# Mutating a nanobody against a YCII-related protein

The surface this nanobody covers is a largely helical patch on a YCII-related domain-containing protein from Duganella guangzhouensis. Proline, alanine, glycine and phenylalanine make much of it nonpolar, with charged side chains nearby. The effects described here come from computed structures rather than measurements, and real binding may differ.

The target sequence, possibly one domain of the full protein: MTRVTFLARRSVMPTTKYVLFYKPDPAAFPKAGALFPSHVAHFSAFREQGRLISFGAFADLVGHGSMGIFPSKADAEEFVKNDPFVKEGIVATHEIREWTDSVG

The starting nanobody: QVQLVESGGGSVQPGESLRLSCQASGRTVRWMTVAWYRQAPGKQRELVARIMFLDITEYGDSAWGRFTISRDNTRNTVYLQMTSLNVEDTAVYYCNGLAASDEDPSKVVDYWGRGTQVTVSS

Predicted complex (target, then binder):
């Protein structure tokens, strides 16, 4: 008897994630390129520690900014606190939203 | 130490074109925001054009539709292509670059070239 049980199991258990949204300050945005290598070092360290799931920019970066997906709210909060883009004012506002990941 | 050297200025007649170059040394232009500013006698310095990372560009009101900024990472140079020049474009043109500090990579420092003169006259 062949069952499809293995294939269906992967996606049935939703998980809670935390989505960080960055919106840049247009006036400070010219600094972004100069700080980009240190921003990369920051999110690479979080990823290596398992504290960041994904991070990326929207296609309209100046207008829509960027976002990251985190396994916990504490990880997202610590990420914001120590991000060179936040410290140097490139990020005007940020928001963290709890998100149910239906795929897992 | 970062240095920016402008070239390509000169005297032209109205309607002609010039290409200004800003060559960087000491740092790659890839991660810099590079801008052209200009200052005419008795006037305040104004932004002409800016190129940021991912080649996102911004143009001042005086440059709209006539000037194009571009980056060449292999030559470590930023260009300002100016077309349809008129007498009001006469100014000293300055290259400005924003780069990470050598002492603290989380800080941004700006660098200025010495400028190149553009003169448009009949």
């Amino acid at each position: 008897m062949t069952r499809v049980t293995f294939l269906a199991r992967r996606s049935v258990m939703p998980t809670t994630k935390y989505v960080l949204f960055y919106k840049p300050d247009p006036a400070a945005f010219p600094k972004a390129g100069a700080l980009f290598p240190s921003h990369v070092a920051h999110f690479s360290a979080f990823r290596e520690q398992g504290r960041l799931i994904s991070f990326g920019a929207f296609a309209d970066l100046v207008g829509h900014g960027s976002m990251g997906i985190f396994p916990s709210k504490a990880d997202a909060e610590e990420f914001v606190k120590n991000d060179p883009f936040v410290k140097e004012g490139i990020v005007a506002t940020h928001e963290i939203r709890e998100w149910t990941d239906s795929v897992g | 130490q970062v240095q920016l050297v402008e070239s390509g200025g000169g005297s032209v007649q109205p309607g002609e074109s010039l290409r200004l170059s800003c060559q960087a040394s000491g740092r790659t232009v890839r991660w810099m925001t590079v801008a052209w500013y200009r200052q005419a006698p008795g006037k305040q310095r104004e932004l002409v054009a800016r190129i940021m990372f991912l080649d996102i560009t911004e143009y001042g009101d005086s440059a709209w539709g006539r000037f194009t900024i571009s980056r060449d990472n292999t030559r470590n140079t930023v260009y300002l292509q100016m077309t349809s020049l008129n007498v009001e474009d006469t100014a000293v043109y300055y290259c400005n670059g924003l780069a990470a500090s050598d002492e603290d990579p989380s800080k941004v420092v700006d660098y200025w070239g010495r400028g190149t003169q553009v003169t448009v006259s009949s």

Residues are numbered sequentially along each chain, not by an antibody scheme. All three of the nanobody's binding loops meet the target. In CDR1, Trp31 lies against the target's Phe36 and Pro37 and forms a backbone hydrogen bond with Ala34, while Thr33 engages the target's Pro30. CDR2 covers the area around the target's Phe29, and CDR3 reaches its Lys31, Ala34 and Leu35.

Each variant is compared with the parent sequence, meaning the best design up to that point.

## 1. What does F53L do in CDR2?

The nanobody's Phe53 rests its ring against the target's Phe29, Ala32, Gly33, Phe36 and Leu61. Replacing it with leucine is predicted to strengthen binding, and F53L joins the parent sequence.

Leu53 no longer reaches Leu61 but keeps the other contacts. Alanine and glycine leave the helix backbone exposed here, and a flexible leucine may settle against it more comfortably than a rigid ring.

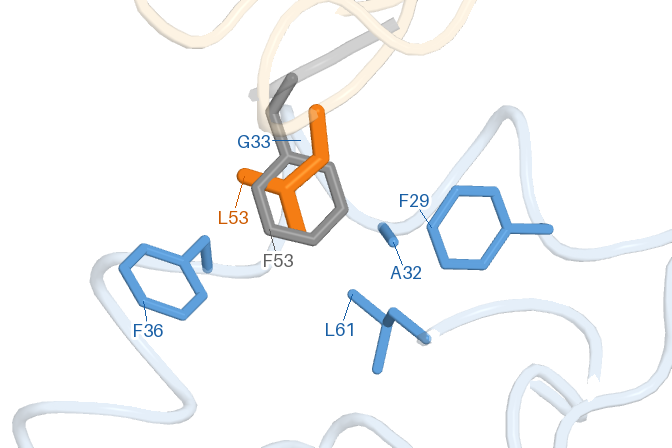
F53L beside the target's Phe29, Ala32, Gly33, Phe36 and Leu61, with the old side chain in gray, the new one in orange and target residues in blue. Here and below, any dashes link polar atoms that lie close in one sampled model; the text goes by what most predictions agree on, which may be fewer bonds.

## 2. How does T33I affect CDR1?

The nanobody's Thr33 touches the target's Pro30 and hydrogen bonds to its backbone. With isoleucine here, predicted affinity decreases sharply, so threonine stays.

The variant has no reliably modelled position on the target, leaving no new contacts to inspect. Isoleucine is branched like threonine, but it is larger and has no hydroxyl. The lost hydrogen bond, the added bulk or both could be responsible.

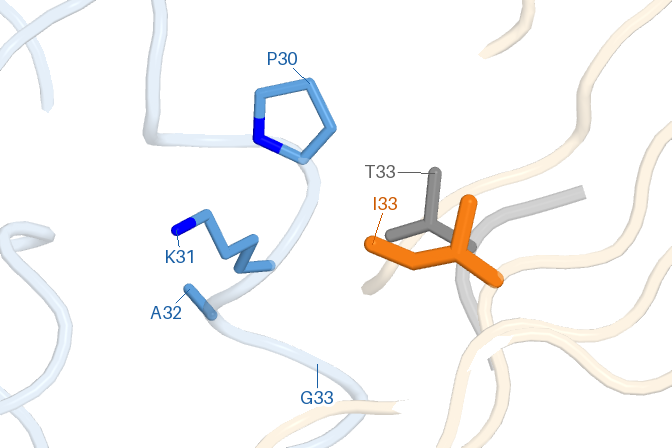
T33I with the target's Pro30, Lys31, Ala32 and Gly33.

## 3. What happens with V108L?

Val108 in CDR3 nestles against the target's Lys31, Ala34 and Leu35. The leucine variant is expected to be a weaker binder and is set aside.

Leu108 keeps Lys31 and Leu35 but loses Ala34. Elsewhere, the nanobody's Leu98 comes away from the target's Pro30, and its Lys107 loses a salt bridge to the target's Glu88. The longer side chain probably shifts the loop, disturbing its neighbours.

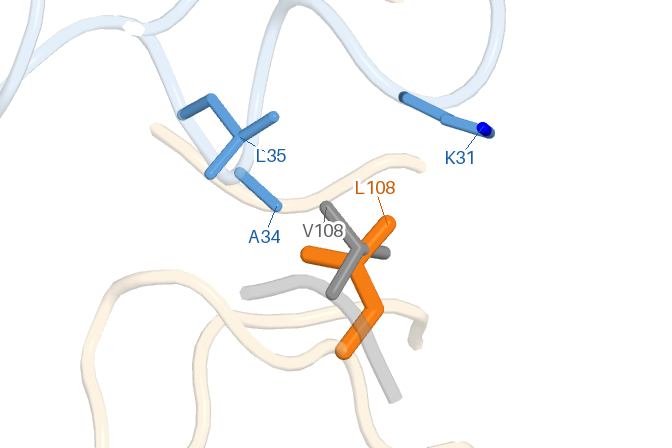
V108L alongside the target's Lys31, Ala34 and Leu35.

## 4. Does S106K change the picture?

Ser106 in CDR3 only grazes the target's Leu35, Ser38 and Glu88. Lysine leaves predicted affinity about the same, and the parent sequence keeps serine.

Lys106 is long enough to lie against the target's Pro84, but it forms no salt bridge. That added contact alone seems to offer little.

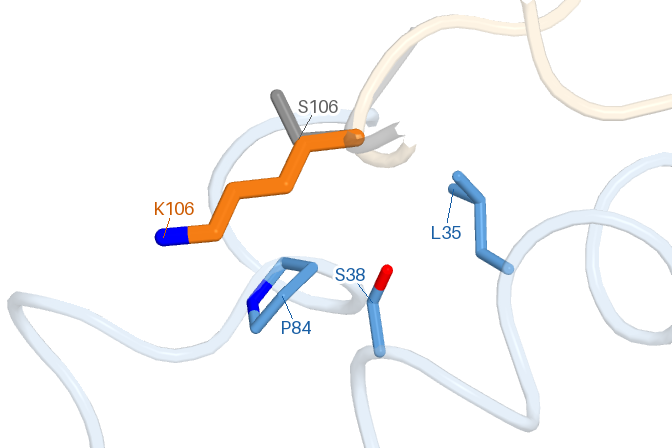
S106K near the target's Leu35, Ser38 and Pro84.

## 5. What comes of A99Q?

Ala99, also in CDR3, makes only glancing contact with the target's Ala34. Glutamine is expected to have little effect on affinity and is not carried forward.

Gln99 likewise just brushes Ala34. Two backbone hydrogen bonds drop out of the model, from the nanobody's Trp31 to the target's Ala34 and from its Pro105 to the target's Ser38. The contacts do not explain why these losses cost so little.

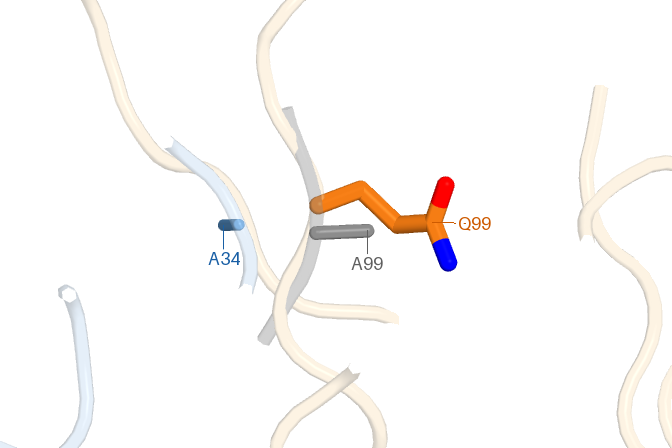
A99Q next to the target's Ala34.

## 6. How does L53W fare?

The nanobody's Leu53 touches the target's Phe29, Ala32, Gly33 and Phe36. Tryptophan in its place is predicted to weaken binding, so leucine remains.

Trp53 keeps those partners and also reaches Leu61. However, the nanobody's Arg50 loses the target's Pro30, and its Ile56 loses the target's Val62. The large ring may make room for itself by pushing the rest of CDR2 out of place.

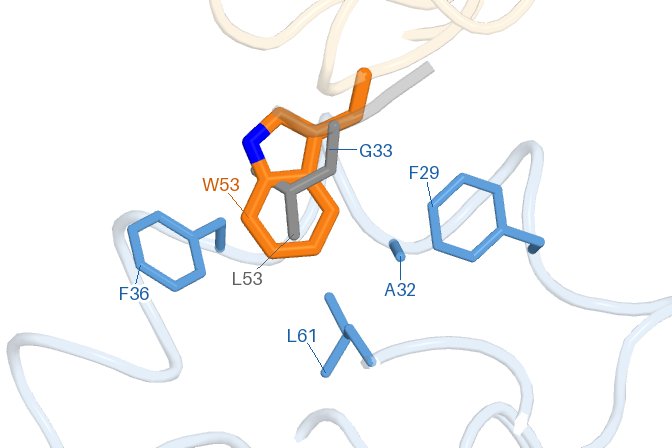
L53W among the target's Phe29, Ala32, Gly33, Phe36 and Leu61.

## 7. Where does L53I lead?

This mutation swaps Leu53 for its isomer, at the same spot against the target's Phe29, Ala32, Gly33 and Phe36. Predicted affinity decreases, and the parent sequence is unchanged.

Ile53 loses Ala32 and holds on to the rest. Isoleucine branches at the beta carbon, right beside the backbone, whereas leucine branches one carbon further out. With their size matched, shape is the likely difference.

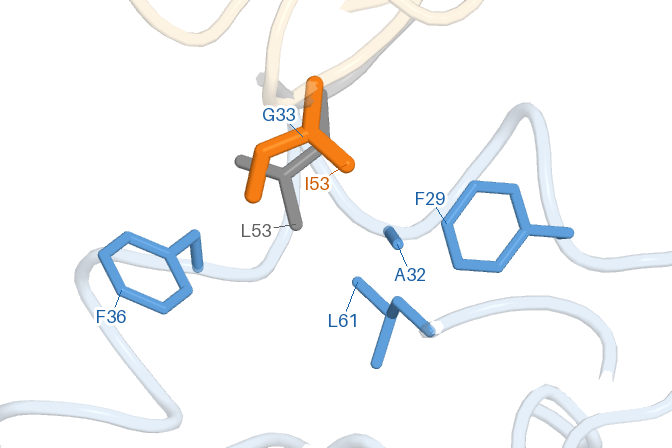
L53I with the target's Phe29, Ala32, Gly33, Phe36 and Leu61.

## 8. What is the effect of V108Y?

Here tyrosine replaces Val108, the CDR3 residue that meets the target's Lys31, Ala34 and Leu35. The mutation is expected to reduce affinity and is dropped.

Tyr108 retains only Lys31. The nanobody's Ser106 gains contact with the target's Pro84, and its Lys107 lies against the target's Glu88, but these additions apparently do not compensate. The ring seems unable to sit where valine does.

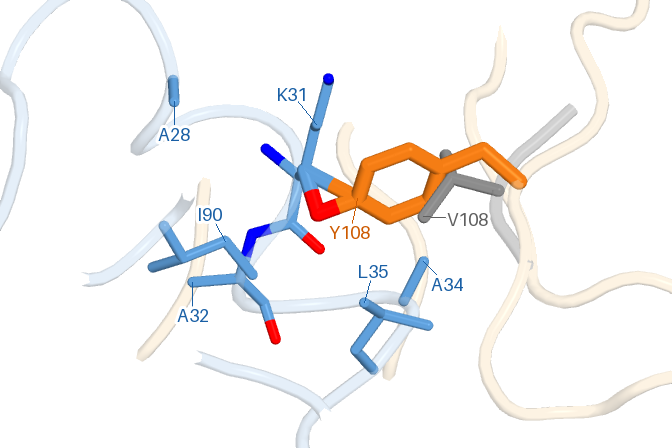
V108Y amid the target's Ala28, Lys31, Ala32, Ala34, Leu35 and Ile90.

## 9. What does T33E do at the same helix?

Thr33 in CDR1 sits against the target's Pro30, hydrogen bonded to its backbone. The glutamate variant is expected to be a much weaker binder, and threonine is retained.

As with isoleucine, no dependable arrangement of the complex emerges. Glutamate is polar, but its charged carboxylate cannot donate a hydrogen bond to a backbone carbonyl as a hydroxyl can. Both replacements suggest that this position needs a small hydrogen bond donor.

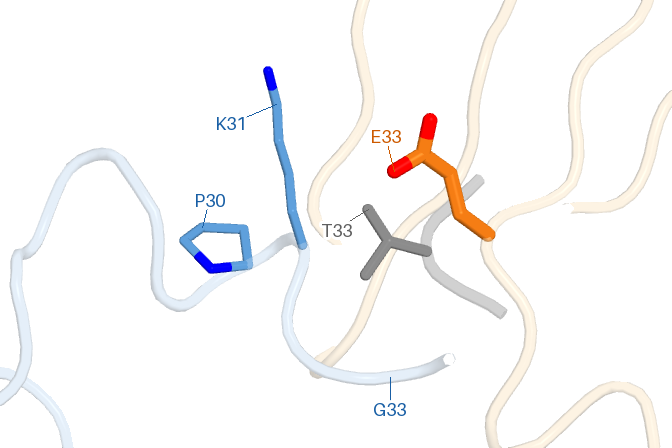
T33E by the target's Pro30, Lys31 and Gly33.

## 10. What follows from S106E?

The nanobody's Ser106 has only fleeting contact with the target's Leu35, Ser38 and Glu88. Glutamate here is expected to enhance affinity, so the parent sequence now carries F53L + S106E.

Glu106 rests against the target's Pro84 and forms a salt bridge with its Lys87. Lysine also reached Pro84, with no predicted gain, which points to the complementary charge as the likely benefit.

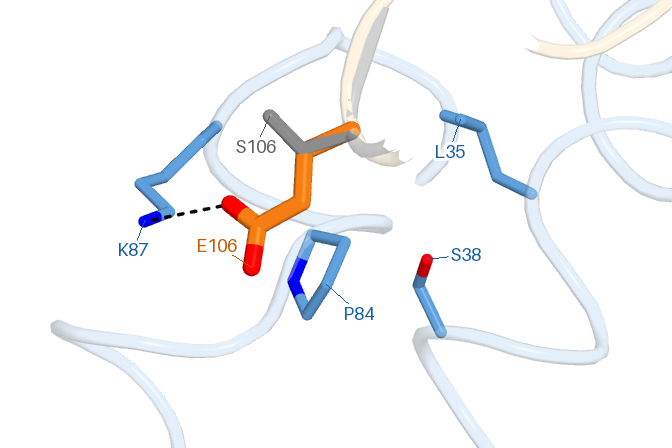
S106E near the target's Leu35, Ser38, Pro84 and Lys87.

## 11. How does L53V compare?

In the model of the updated parent sequence, Leu53 contacts the target's Ala32, Gly33 and Phe36. Shortening it to valine is predicted to weaken binding, and leucine stays.

Val53 touches the same residues plus Phe29, so the contacts do not account for the result. Valine shares isoleucine's beta branch, which may suit this part of the loop poorly.

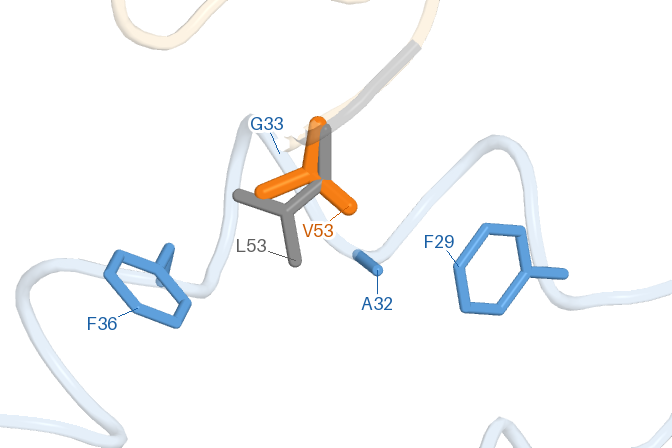
L53V beside the target's Phe29, Ala32, Gly33 and Phe36.

## 12. What does V108Y do alongside Glu106?

With Glu106 in the nanobody, Val108 still lies against the target's Lys31, Ala34 and Leu35. Predicted affinity again decreases with tyrosine, and valine is kept.

Tyr108 now hydrogen bonds to Lys31 as well as touching it, but gives up Ala34 and Leu35. The nanobody's Leu98 also moves from the target's Pro30 to Lys31. Every larger residue tried at 108 loses Ala34, suggesting that a compact fit matters more than an extra hydrogen bond.

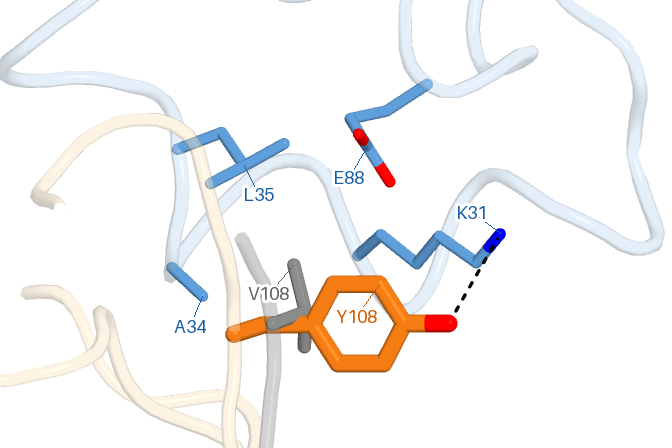
V108Y with the target's Lys31, Ala34, Leu35 and Glu88.

## 13. How does A100K affect CDR3?

The nanobody's Ala100 skims the target's Ala34. Lysine is expected to reduce affinity and is not adopted.

Lys100 makes a hydrogen bond to the target's Ser38, but the nanobody's Pro105 loses its backbone hydrogen bond to that residue, and Glu106 comes off the target's Pro84. The new bond appears to come at the expense of the loop's existing fit.

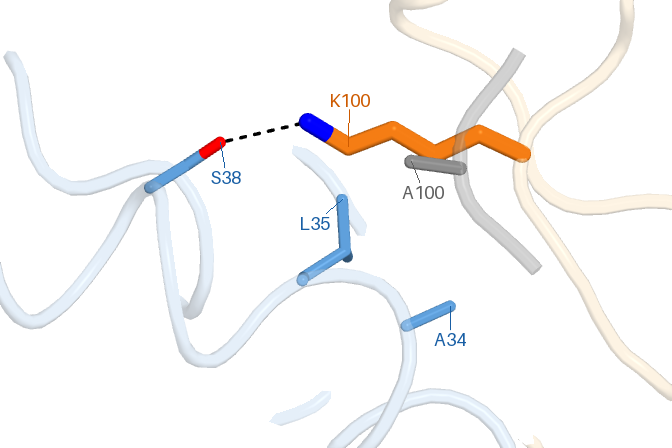
A100K near the target's Ala34, Leu35 and Ser38.

## 14. What happens with L54F?

Leu54 in CDR2 is only just within reach of the target's Leu61. Predicted affinity increases with phenylalanine, and L54F enters the parent sequence.

Phe54 lies against both Phe36 and Leu61 of the target. The ring probably covers hydrophobic surface that leucine left exposed, including the Leu61 contact given up with F53L.

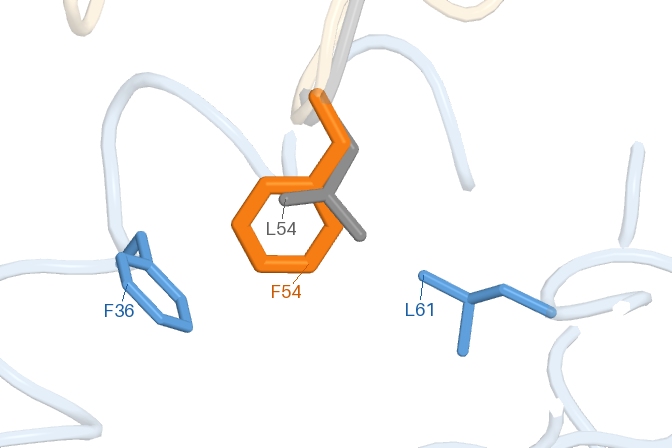
L54F beside the target's Phe36 and Leu61.

## 15. Does S101N matter?

Ser101 in CDR3 has no consistent contact with the target. The asparagine variant is expected to bind about as well as the parent sequence, which keeps serine.

Asn101 finds no regular partner either. Exchanging small polar residues away from the interface probably changes little that the target encounters.

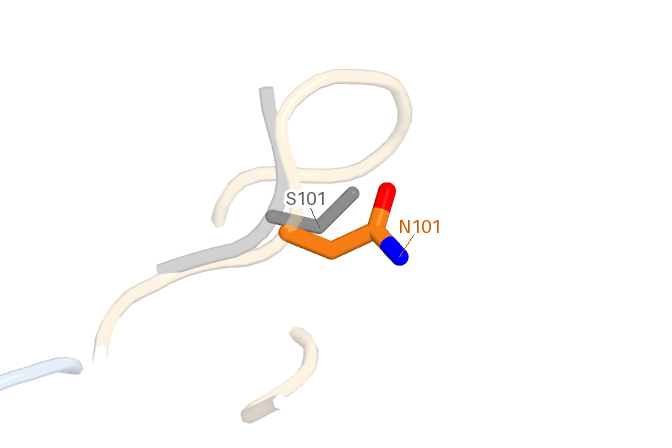
S101N, with no target residue close enough to be drawn.

## 16. What does L53F do next to Phe54?

This mutation restores the original phenylalanine in place of Leu53, which touches the target's Ala32, Gly33 and Phe36. It is predicted to weaken binding greatly, so leucine stays.

Phe53 reaches Phe29 and Leu61 again, but the nanobody's Phe54 loses the target's Phe36. The adjacent rings seem to compete for one hydrophobic patch, which may be why the penalty is so large in this setting.

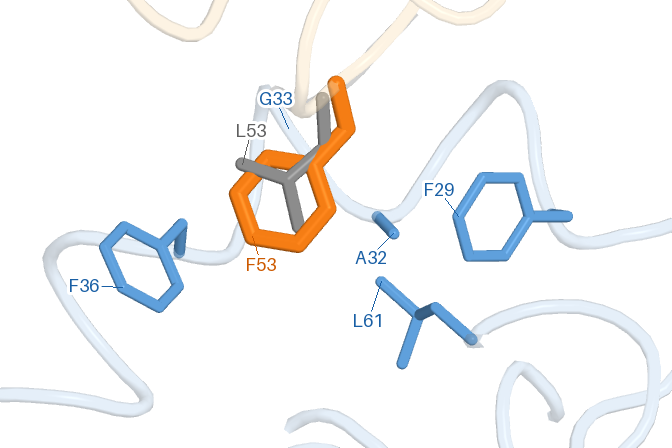
L53F among the target's Phe29, Ala32, Gly33, Phe36 and Leu61.

## What does this target want from a binder?

The best design carries F53L + L54F + S106E. It has a confidently modelled interface and is expected to be a much stronger binder than the starting nanobody.

Its sequence: QVQLVESGGGSVQPGESLRLSCQASGRTVRWMTVAWYRQAPGKQRELVARIMLFDITEYGDSAWGRFTISRDNTRNTVYLQMTSLNVEDTAVYYCNGLAASDEDPEKVVDYWGRGTQVTVSS

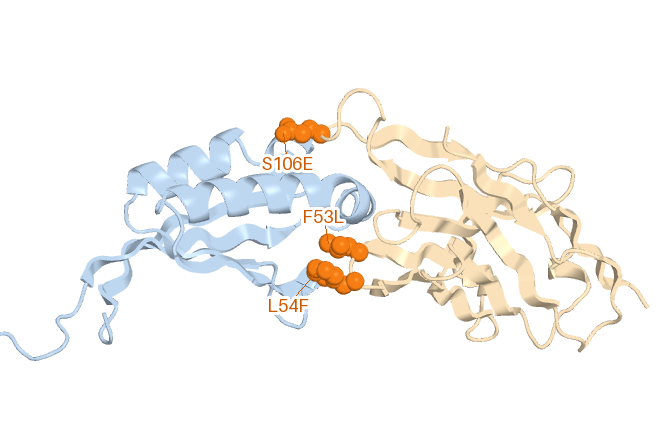
The whole final complex, with the target in pale blue, the nanobody in pale orange and side chains that differ from the start as orange spheres.

The predictions favor a close fit around the target's helical stretch from Phe29 to Ser38. The nanobody's Thr33 appears central, with a small side chain that hydrogen bonds to the backbone of the target's Pro30. The nanobody's Arg50, Met52 and Leu98 surround that proline, while its Trp31 and Ile56 cover nearby nonpolar surface, though none of these was mutated.

In CDR2, the favored pairing is leucine at 53, against the target's Ala32, Gly33 and Phe36, with an aromatic ring at 54 spanning Phe36 and Leu61. In CDR3, it is a compact valine at 108 and a glutamate at 106 facing the target's Lys87, beside the salt bridge from the nanobody's Lys107 to the target's Glu88. Positions 99 and 101 seem indifferent to the polar replacements tried.

The predictions argue against larger residues lacking the hydroxyl at 33, rings or beta branches at 53, extra bulk at 108 and lysine at 100. On this surface, a new contact tends to be favored when it leaves the neighbouring ones in place.